Tuning a minibinder against an HTH crp-type protein

The target is an HTH crp-type domain-containing protein from Hyphomicrobiales.

Target sequence: MVRRYKTLADGRRQILGFSIPGDWIASSLGEEFSFSADAVDAVRAYSFTRDSVIALLVGQPEVLARFHDLAHAELAAAEEHMLLLGRRRSEEKIACFLLTMRERWARLGKRSVTVHLPMCRRDIADYLGVSMETVSRTLARFARDGIILLVPEGVRLLDTGSLEQLSGLEVSTK

Starting binder sequence: MILITNPSDDDDAAEEDIESLSGVTAEIFRAFLDDGDYEELQFKKDDNGKVKLVKKKKKKKKKK

Every structure and outcome here is a computed prediction, with nothing measured in a lab.

What do the swaps N6P, G36L and F43Y do to the starting binder? Its Asn6 touches target Pro21, its loop residue Gly36 has no lasting contact, and its Phe43 lies against target Ala39 and Val43. The result is a predicted gain, and this mutant becomes the incumbent, the design on which later swaps are made unless something beats it. Binder Leu36 reaches target Phe48, Ser52, Val53 and Leu56. Binder Pro6 adds a backbone hydrogen bond to target Arg44, and binder Tyr43 keeps the old contacts. Covering a mostly nonpolar patch with leucine plausibly helps, though no swap is tested alone.

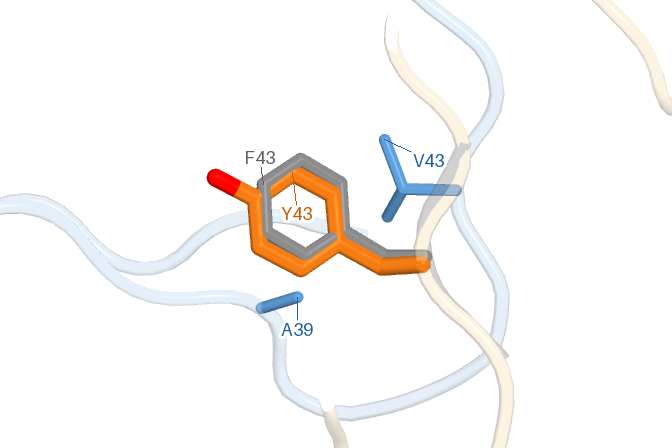
F43Y beside target Ala39 and Val43, with the old side chain gray, the new one orange and target residues blue. Throughout, dashed lines are the polar contacts of just the one model drawn; the text goes by what most predictions agree on, which may be fewer bonds.

How does a mutant with D35A, L36Y and D37H fare? Binder Asp35 touches target Leu56 and hydrogen-bonds to Gln60, binder Leu36 covers its nonpolar patch, and binder Asp37 grazes target Phe48. Predicted affinity is far lower, so the incumbent stays. The new Ala35 and Tyr36 make no lasting contact, and the new His37 only brushes the surface. Tyrosine may be too bulky to settle where leucine fits.

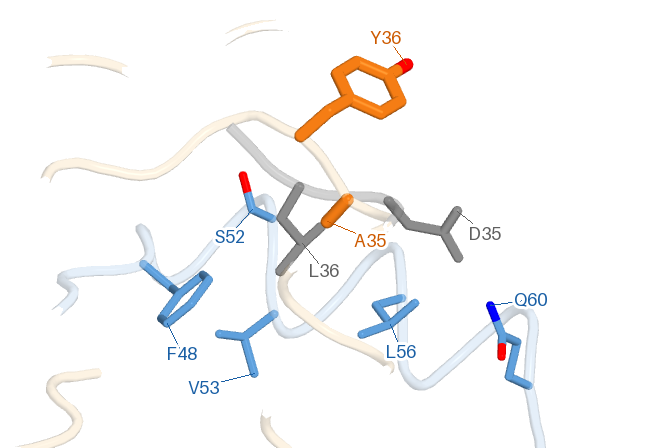
L36Y and D35A with target Phe48, Ser52, Val53, Leu56 and Gln60.

What about L36F with L41N? Binder Leu36 rests on the patch around target Phe48, while binder Leu41, in the second strand, pairs its backbone with target Ala45 and touches Ser47. This is a predicted loss. Binder Phe36 meets target Ser52, Ala55 and Leu56 but misses Phe48 and Val53, and binder Asn41 keeps only the backbone pairing. Again a ring seems a poorer fit than branched leucine.

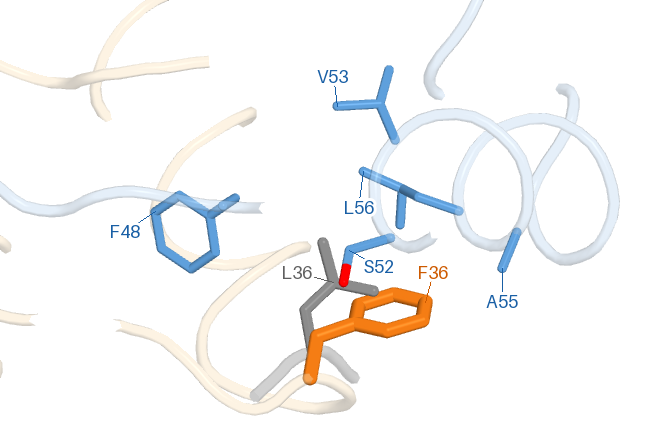
L36F with target Phe48, Ser52, Val53, Ala55 and Leu56.

What follows from T5D and F29Y? Binder Thr5, in the first strand, hydrogen-bonds to target Arg44 and touches Tyr46. Binder Phe29, in the second helix, sits against target Trp24, Tyr46 and Phe48. Predicted affinity is lower. Binder Asp5 trades its partners for target Pro21 and a salt bridge to Lys110, and binder Tyr29 bonds to the backbone of target Gly22 and Trp24. The new polar links probably fail to repay the lost strand pairing and aromatic packing.

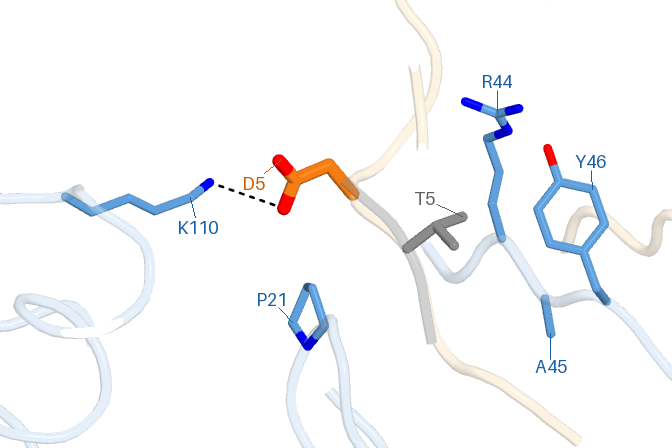
T5D with target Pro21, Arg44, Tyr46 and Lys110.

How do I28L, L41S and K44R compare with the incumbent? Binder Ile28, in the second helix, touches target Trp24, Arg66 and Leu70. Binder Leu41 meets target Ala45 and Ser47, and binder Lys44 grazes target Ala42. Predicted affinity is higher, and all three swaps carry forward. Binder Leu28 adds target Phe67, binder Ser41 keeps just the backbone pairing, and binder Arg44 stays peripheral. Leucine's different branching may fill this hydrophobic site more fully, although the other swaps could contribute.

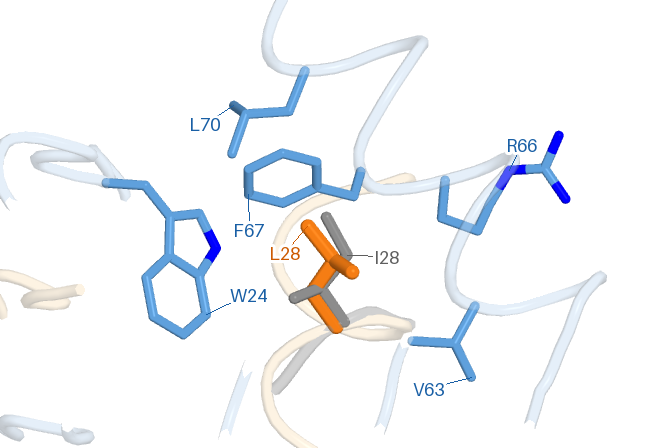
I28L with target Trp24, Arg66, Phe67 and Leu70.

What happens with M1W, F32I and D35L? Binder Met1 touches target Trp24 and Phe67 and pairs with the backbone of Phe48. Binder Phe32 nestles among target Trp24, Phe48, Val53 and Leu56, and binder Asp35 meets target Leu56 and Gln60. The predicted loss is large. Binder Trp1 spreads onto target Ala26 and Val53, binder Ile32 gains target Phe67 but loses Val53 and Leu56, and binder Leu35 drops the hydrogen bond. Reshaping side chains that share one pocket probably upsets their fit.

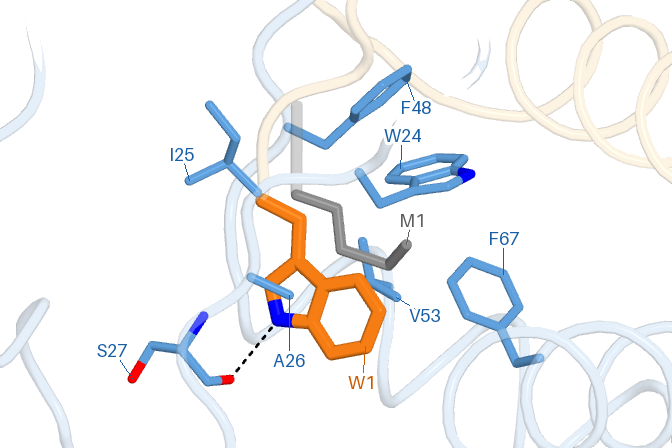
M1W with target Trp24, Ala26, Ser27, Phe48, Val53 and Phe67.

Where do E40V and Q42L lead? Both sit in the binder's second strand, where its Glu40 touches target Tyr46 and forms a salt bridge with target Arg44, a residue that binder Gln42 also touches. They bring a predicted gain and join the incumbent. Binder Val40 still lies against both target residues, without the bridge, while binder Leu42 makes only glancing contact. The contacts do not explain the gain, though valine's preference for strands might.

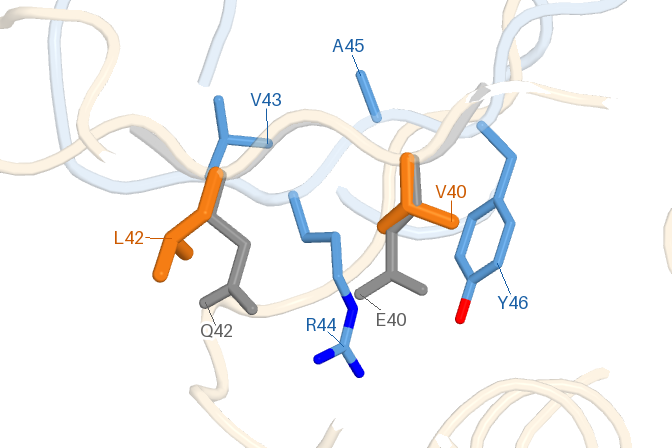
E40V and Q42L with target Val43, Arg44, Ala45 and Tyr46.

What is the effect of D17E, A31M and E39P? Binder Asp17, in the first helix, forms a salt bridge with target Arg44 and hydrogen-bonds to Tyr46. Binder Ala31 touches target Val63, and binder Glu39 pairs its backbone with target Ser47. Predicted affinity falls sharply. The binder cannot be placed reliably, so there are no new contacts to read. Proline is a reasonable suspect because it lacks the backbone NH used in strand pairing, but the cause remains open.

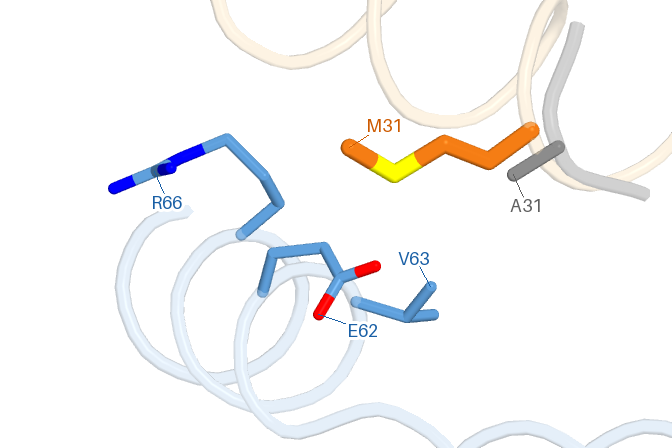
A31M with target Glu62, Val63 and Arg66.

How does the second helix take V24R, E27A and F32L? Binder Val24 touches target Arg66, Asp69 and Leu70, binder Glu27 leans on target Arg66, and binder Phe32 fills the pocket beside target Trp24. The mutant shows a predicted loss. Binder Arg24 only grazes target Arg66, binder Ala27 loses contact, and binder Leu32 no longer reaches target Trp24 or Val53. An underfilled pocket and repulsion between the arginines could both play a part.

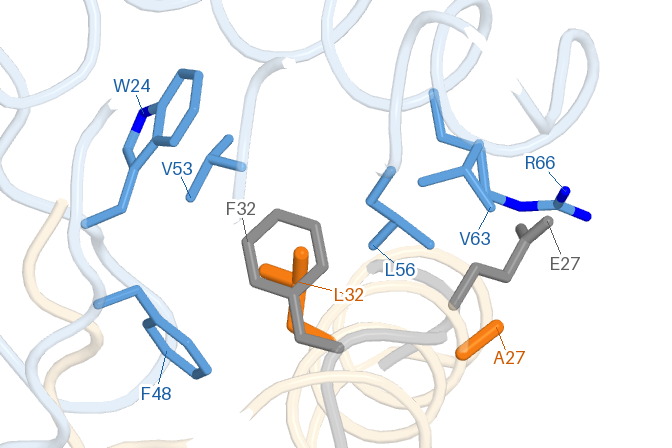
F32L and E27A with target Trp24, Phe48, Val53, Leu56 and Arg66.

What comes of M1H, D35M and V51L? Binder Met1 now touches target Trp24, Ser27, Leu29 and Phe67. Binder Asp35 bonds to target Gln60, and binder Val51, in the third strand, meets target Ala39, Val40 and Asp41. Predicted affinity is much lower. Binder His1 leaves target Trp24, as do binder Thr25 and Phe29. The new Met35 touches target Gln60 without a hydrogen bond, and the new Leu51 keeps the same neighbours. Looser packing around the target's tryptophan may be responsible.

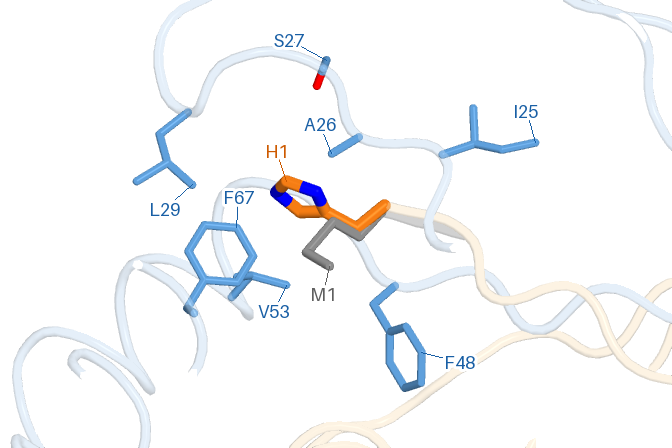
M1H with target Ala26, Ser27, Leu29, Val53 and Phe67.

What if the swaps are P7V, E27A and F29I? Binder Pro7, in a loop, touches target Ala42 and Val43, binder Glu27 touches target Arg66, and binder Phe29 spans target Trp24, Tyr46 and Phe48. A predicted loss follows. Binder Val7 adds target Arg44 and binder Ala27 keeps its contact, but binder Ile29 reaches only target Trp24. Isoleucine is probably too short to span the aromatic cluster.

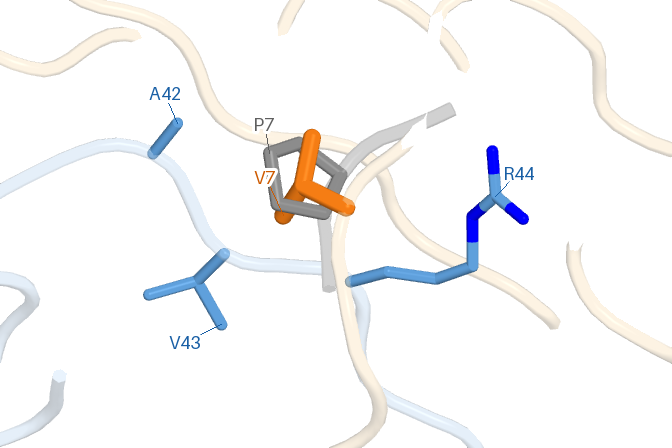
P7V with target Ala42, Val43 and Arg44.

How do P6S, F32W and L33A turn out? Binder Pro6 rests on target Pro21, binder Phe32 occupies the pocket by target Trp24, and binder Leu33 brushes target Phe48. Predicted affinity drops. Binder Trp32 keeps the pocket contacts and adds target Val63 and Phe67, while binder Ser6 and Ala33 hardly meet the target. Wider contact is no guarantee of a gain: the larger ring may crowd the pocket, or losing proline may loosen the loop.

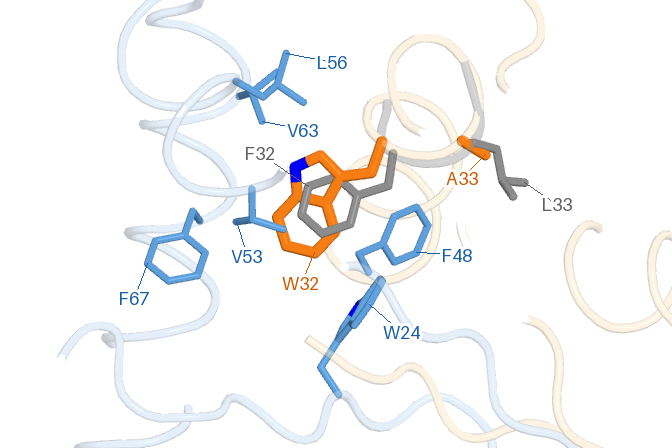
F32W and L33A with target Trp24, Phe48, Val63 and Phe67.

What does pairing L3K with L36F do? Binder Leu3, in the first strand, lies on target Gly22 and Trp24, and binder Leu36 covers target Phe48, Ser52, Val53 and Leu56. The outcome is a large predicted loss. Binder Lys3 keeps its neighbours and bonds to the backbone of target Gly22, while binder Phe36 again misses target Phe48 and Val53. Burying a charge beside tryptophan may compound the ring's poor fit.

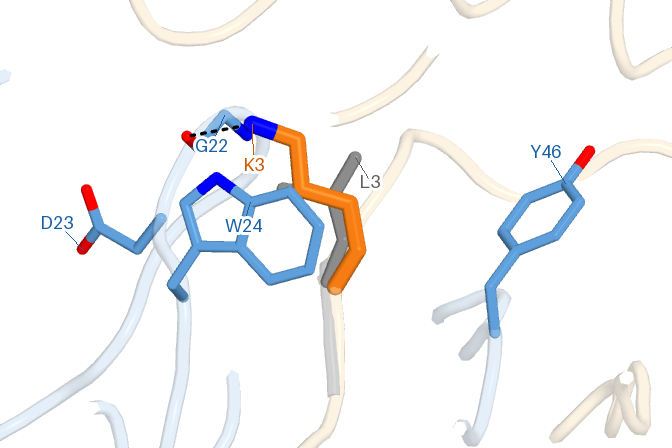
L3K with target Gly22, Asp23, Trp24 and Tyr46.

And D17N with F32W? Binder Asp17 holds target Arg44 and Tyr46, and binder Phe32 sits among target Trp24, Phe48, Val53 and Leu56. Predicted affinity ends up far below the incumbent's. Binder Trp32 keeps the same partners, but binder Asn17 lets go of the target, even as binder Asp11 picks up a salt bridge to target Arg44. The earlier mutant with F32W loses less, which suggests that the charge at binder position 17 matters.

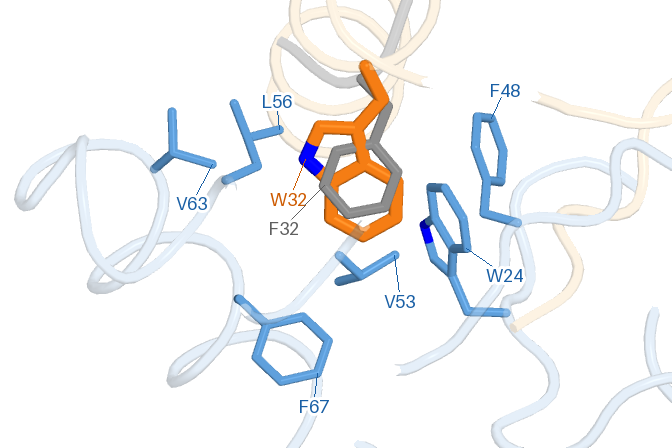
F32W with target Trp24, Phe48, Val53 and Leu56.

How does the binder respond to M1V, T25S and A31L? Its Met1 reaches target Trp24, Ser27, Leu29 and Phe67, its Thr25 rests on target Gly22 and Trp24, and its Ala31 touches target Val63. Predicted affinity is lower. Binder Val1 keeps its backbone pairing, but its side chain meets only target Trp24 and Val53. Binder Ser25 holds its partners by hydrogen bonds alone, and binder Leu31 finds no new neighbour. The smaller side chains at binder positions 1 and 25 probably leave nonpolar surface uncovered.

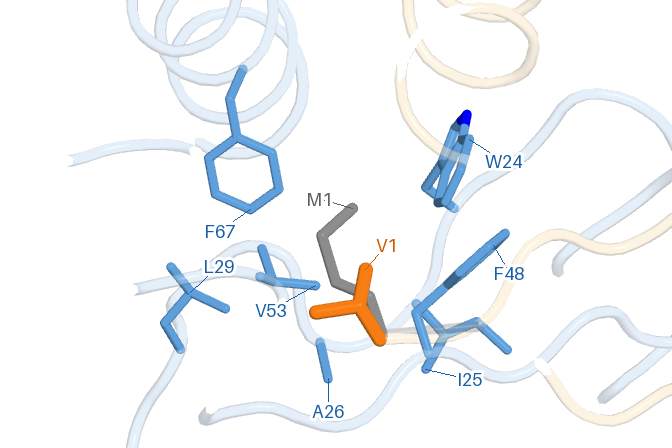
M1V with target Trp24, Leu29, Phe48, Val53 and Phe67.

What do L3K, L28A and Y43F bring? Binder Leu3 lies on target Gly22 and Trp24, binder Leu28 sits among target Trp24, Arg66, Phe67 and Leu70, and binder Tyr43 pairs with target Val43. Together they give a predicted loss. Binder Lys3 again bonds to the backbone of target Gly22, binder Ala28 retains only target Phe67, and binder Phe43 adds target Ala39. Alanine likely leaves a gap, and lysine's charge may again be unwelcome.

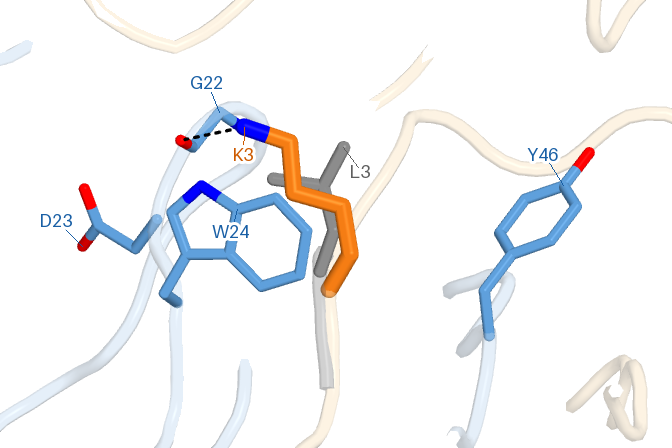
L3K with target Gly22, Asp23, Trp24 and Tyr46.

What results from T5D, D17G and S41E? Binder Thr5 and Asp17 both engage target Arg44 and Tyr46, and binder Ser41 pairs with target Ala45. The mutant takes a large predicted loss. Binder Gly17 makes no lasting contact. Binder Asp5 and Glu41 keep their backbone pairing, but threonine's extra hydrogen bond is gone. Acids placed elsewhere apparently cannot stand in for the one at binder position 17, and glycine may also weaken the helix.

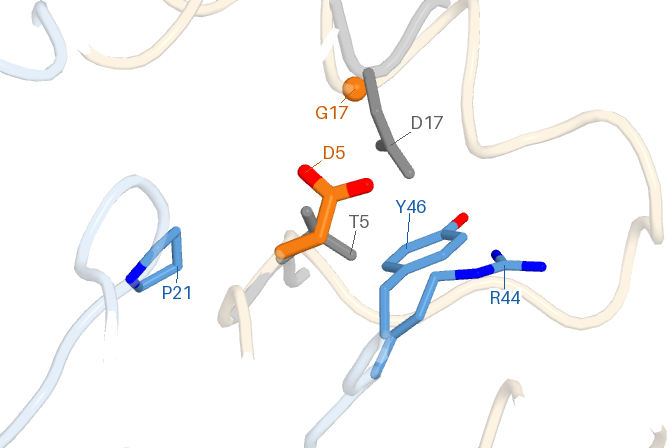
T5D and D17G with target Pro21, Arg44 and Tyr46.

How does a mutant with A13P, D17E and D35Y compare? Binder Ala13, in a loop, grazes target Arg44 and Tyr46, binder Asp17 bonds to both, and binder Asp35 meets target Leu56 and Gln60. Predicted affinity is higher, making this the incumbent. Binder Pro13 settles against target Tyr46, binder Glu17 keeps just the salt bridge, and binder Tyr35 rests on target Leu56 without bonding to Gln60. Proline may steady the loop, though the credit cannot be divided. The earlier large loss with D17E now seems more likely to stem from A31M or E39P.

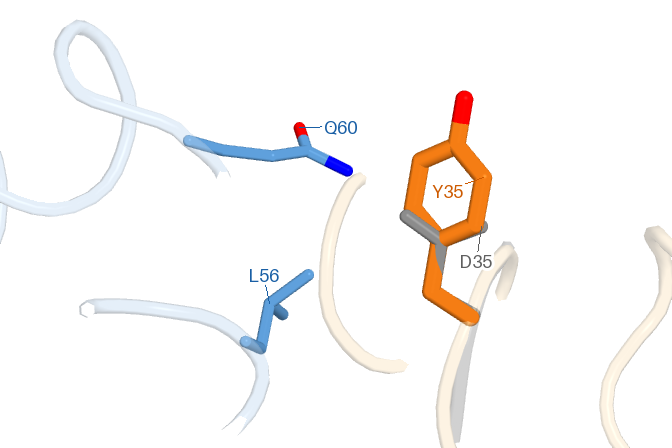
D35Y with target Leu56 and Gln60.

What about I2A with A31V? Binder Ile2, in the first strand, pairs with target Ile25 and touches Ser47, and binder Ala31 touches target Val63. Predicted affinity is about the same, so the incumbent stays. Binder Ala2 keeps both contacts, and binder Val31 adds target Leu56. Binder position 2 may work mainly through its backbone, unless the swaps offset each other.

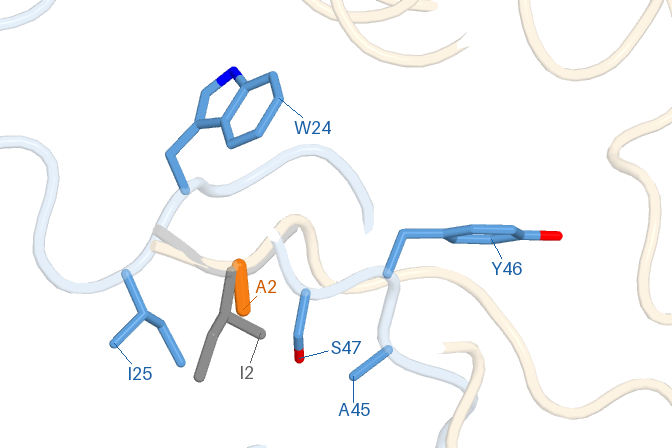
I2A with target Trp24, Ile25, Ala45, Tyr46 and Ser47.

The best design carries N6P, A13P, D17E, I28L, D35Y, G36L, E40V, L41S, Q42L, F43Y and K44R. Its interface is confidently modelled, and its predicted affinity is far higher than the starting binder's.

Final binder sequence: MILITPPSDDDDPAEEEIESLSGVTAELFRAFLDYLDYEVSLYRKDDNGKVKLVKKKKKKKKKK

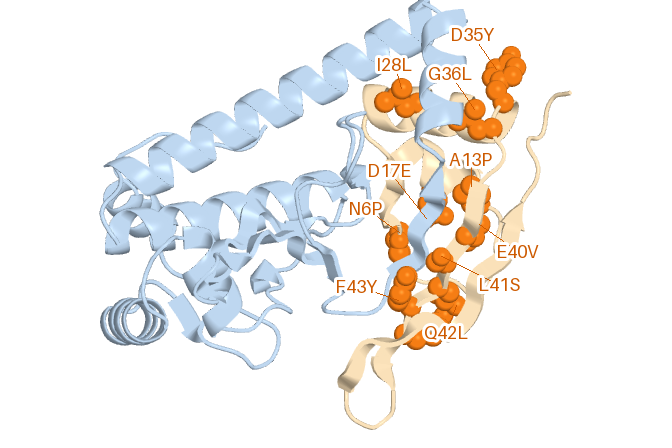
The final complex, with the target pale blue, the binder pale orange and side chains that differ from the start as orange spheres.

Because the swaps come in groups, preferences at single positions are inferences. The predictions favor a binder whose first two strands pair with the target's backbone along Gly22 to Ile25 and Val43 to Phe48. They favor closely fitted nonpolar side chains over target Trp24, Phe48, Val53, Leu56 and Phe67: binder Met1, Leu3, Leu28, Phe29, Phe32 and Leu36. Around target Arg44 and Tyr46, they favor an acid at binder position 17, with binder Thr5, Pro13 and Val40 nearby.

On the binder, the predictions argue against rings at positions 1 and 36, smaller side chains at 1, 28, 29 and 32, and tryptophan at 32. They also disfavor lysine at 3, aspartate at 5, a neutral residue at 17, and proline at 39, where the backbone pairs with the target.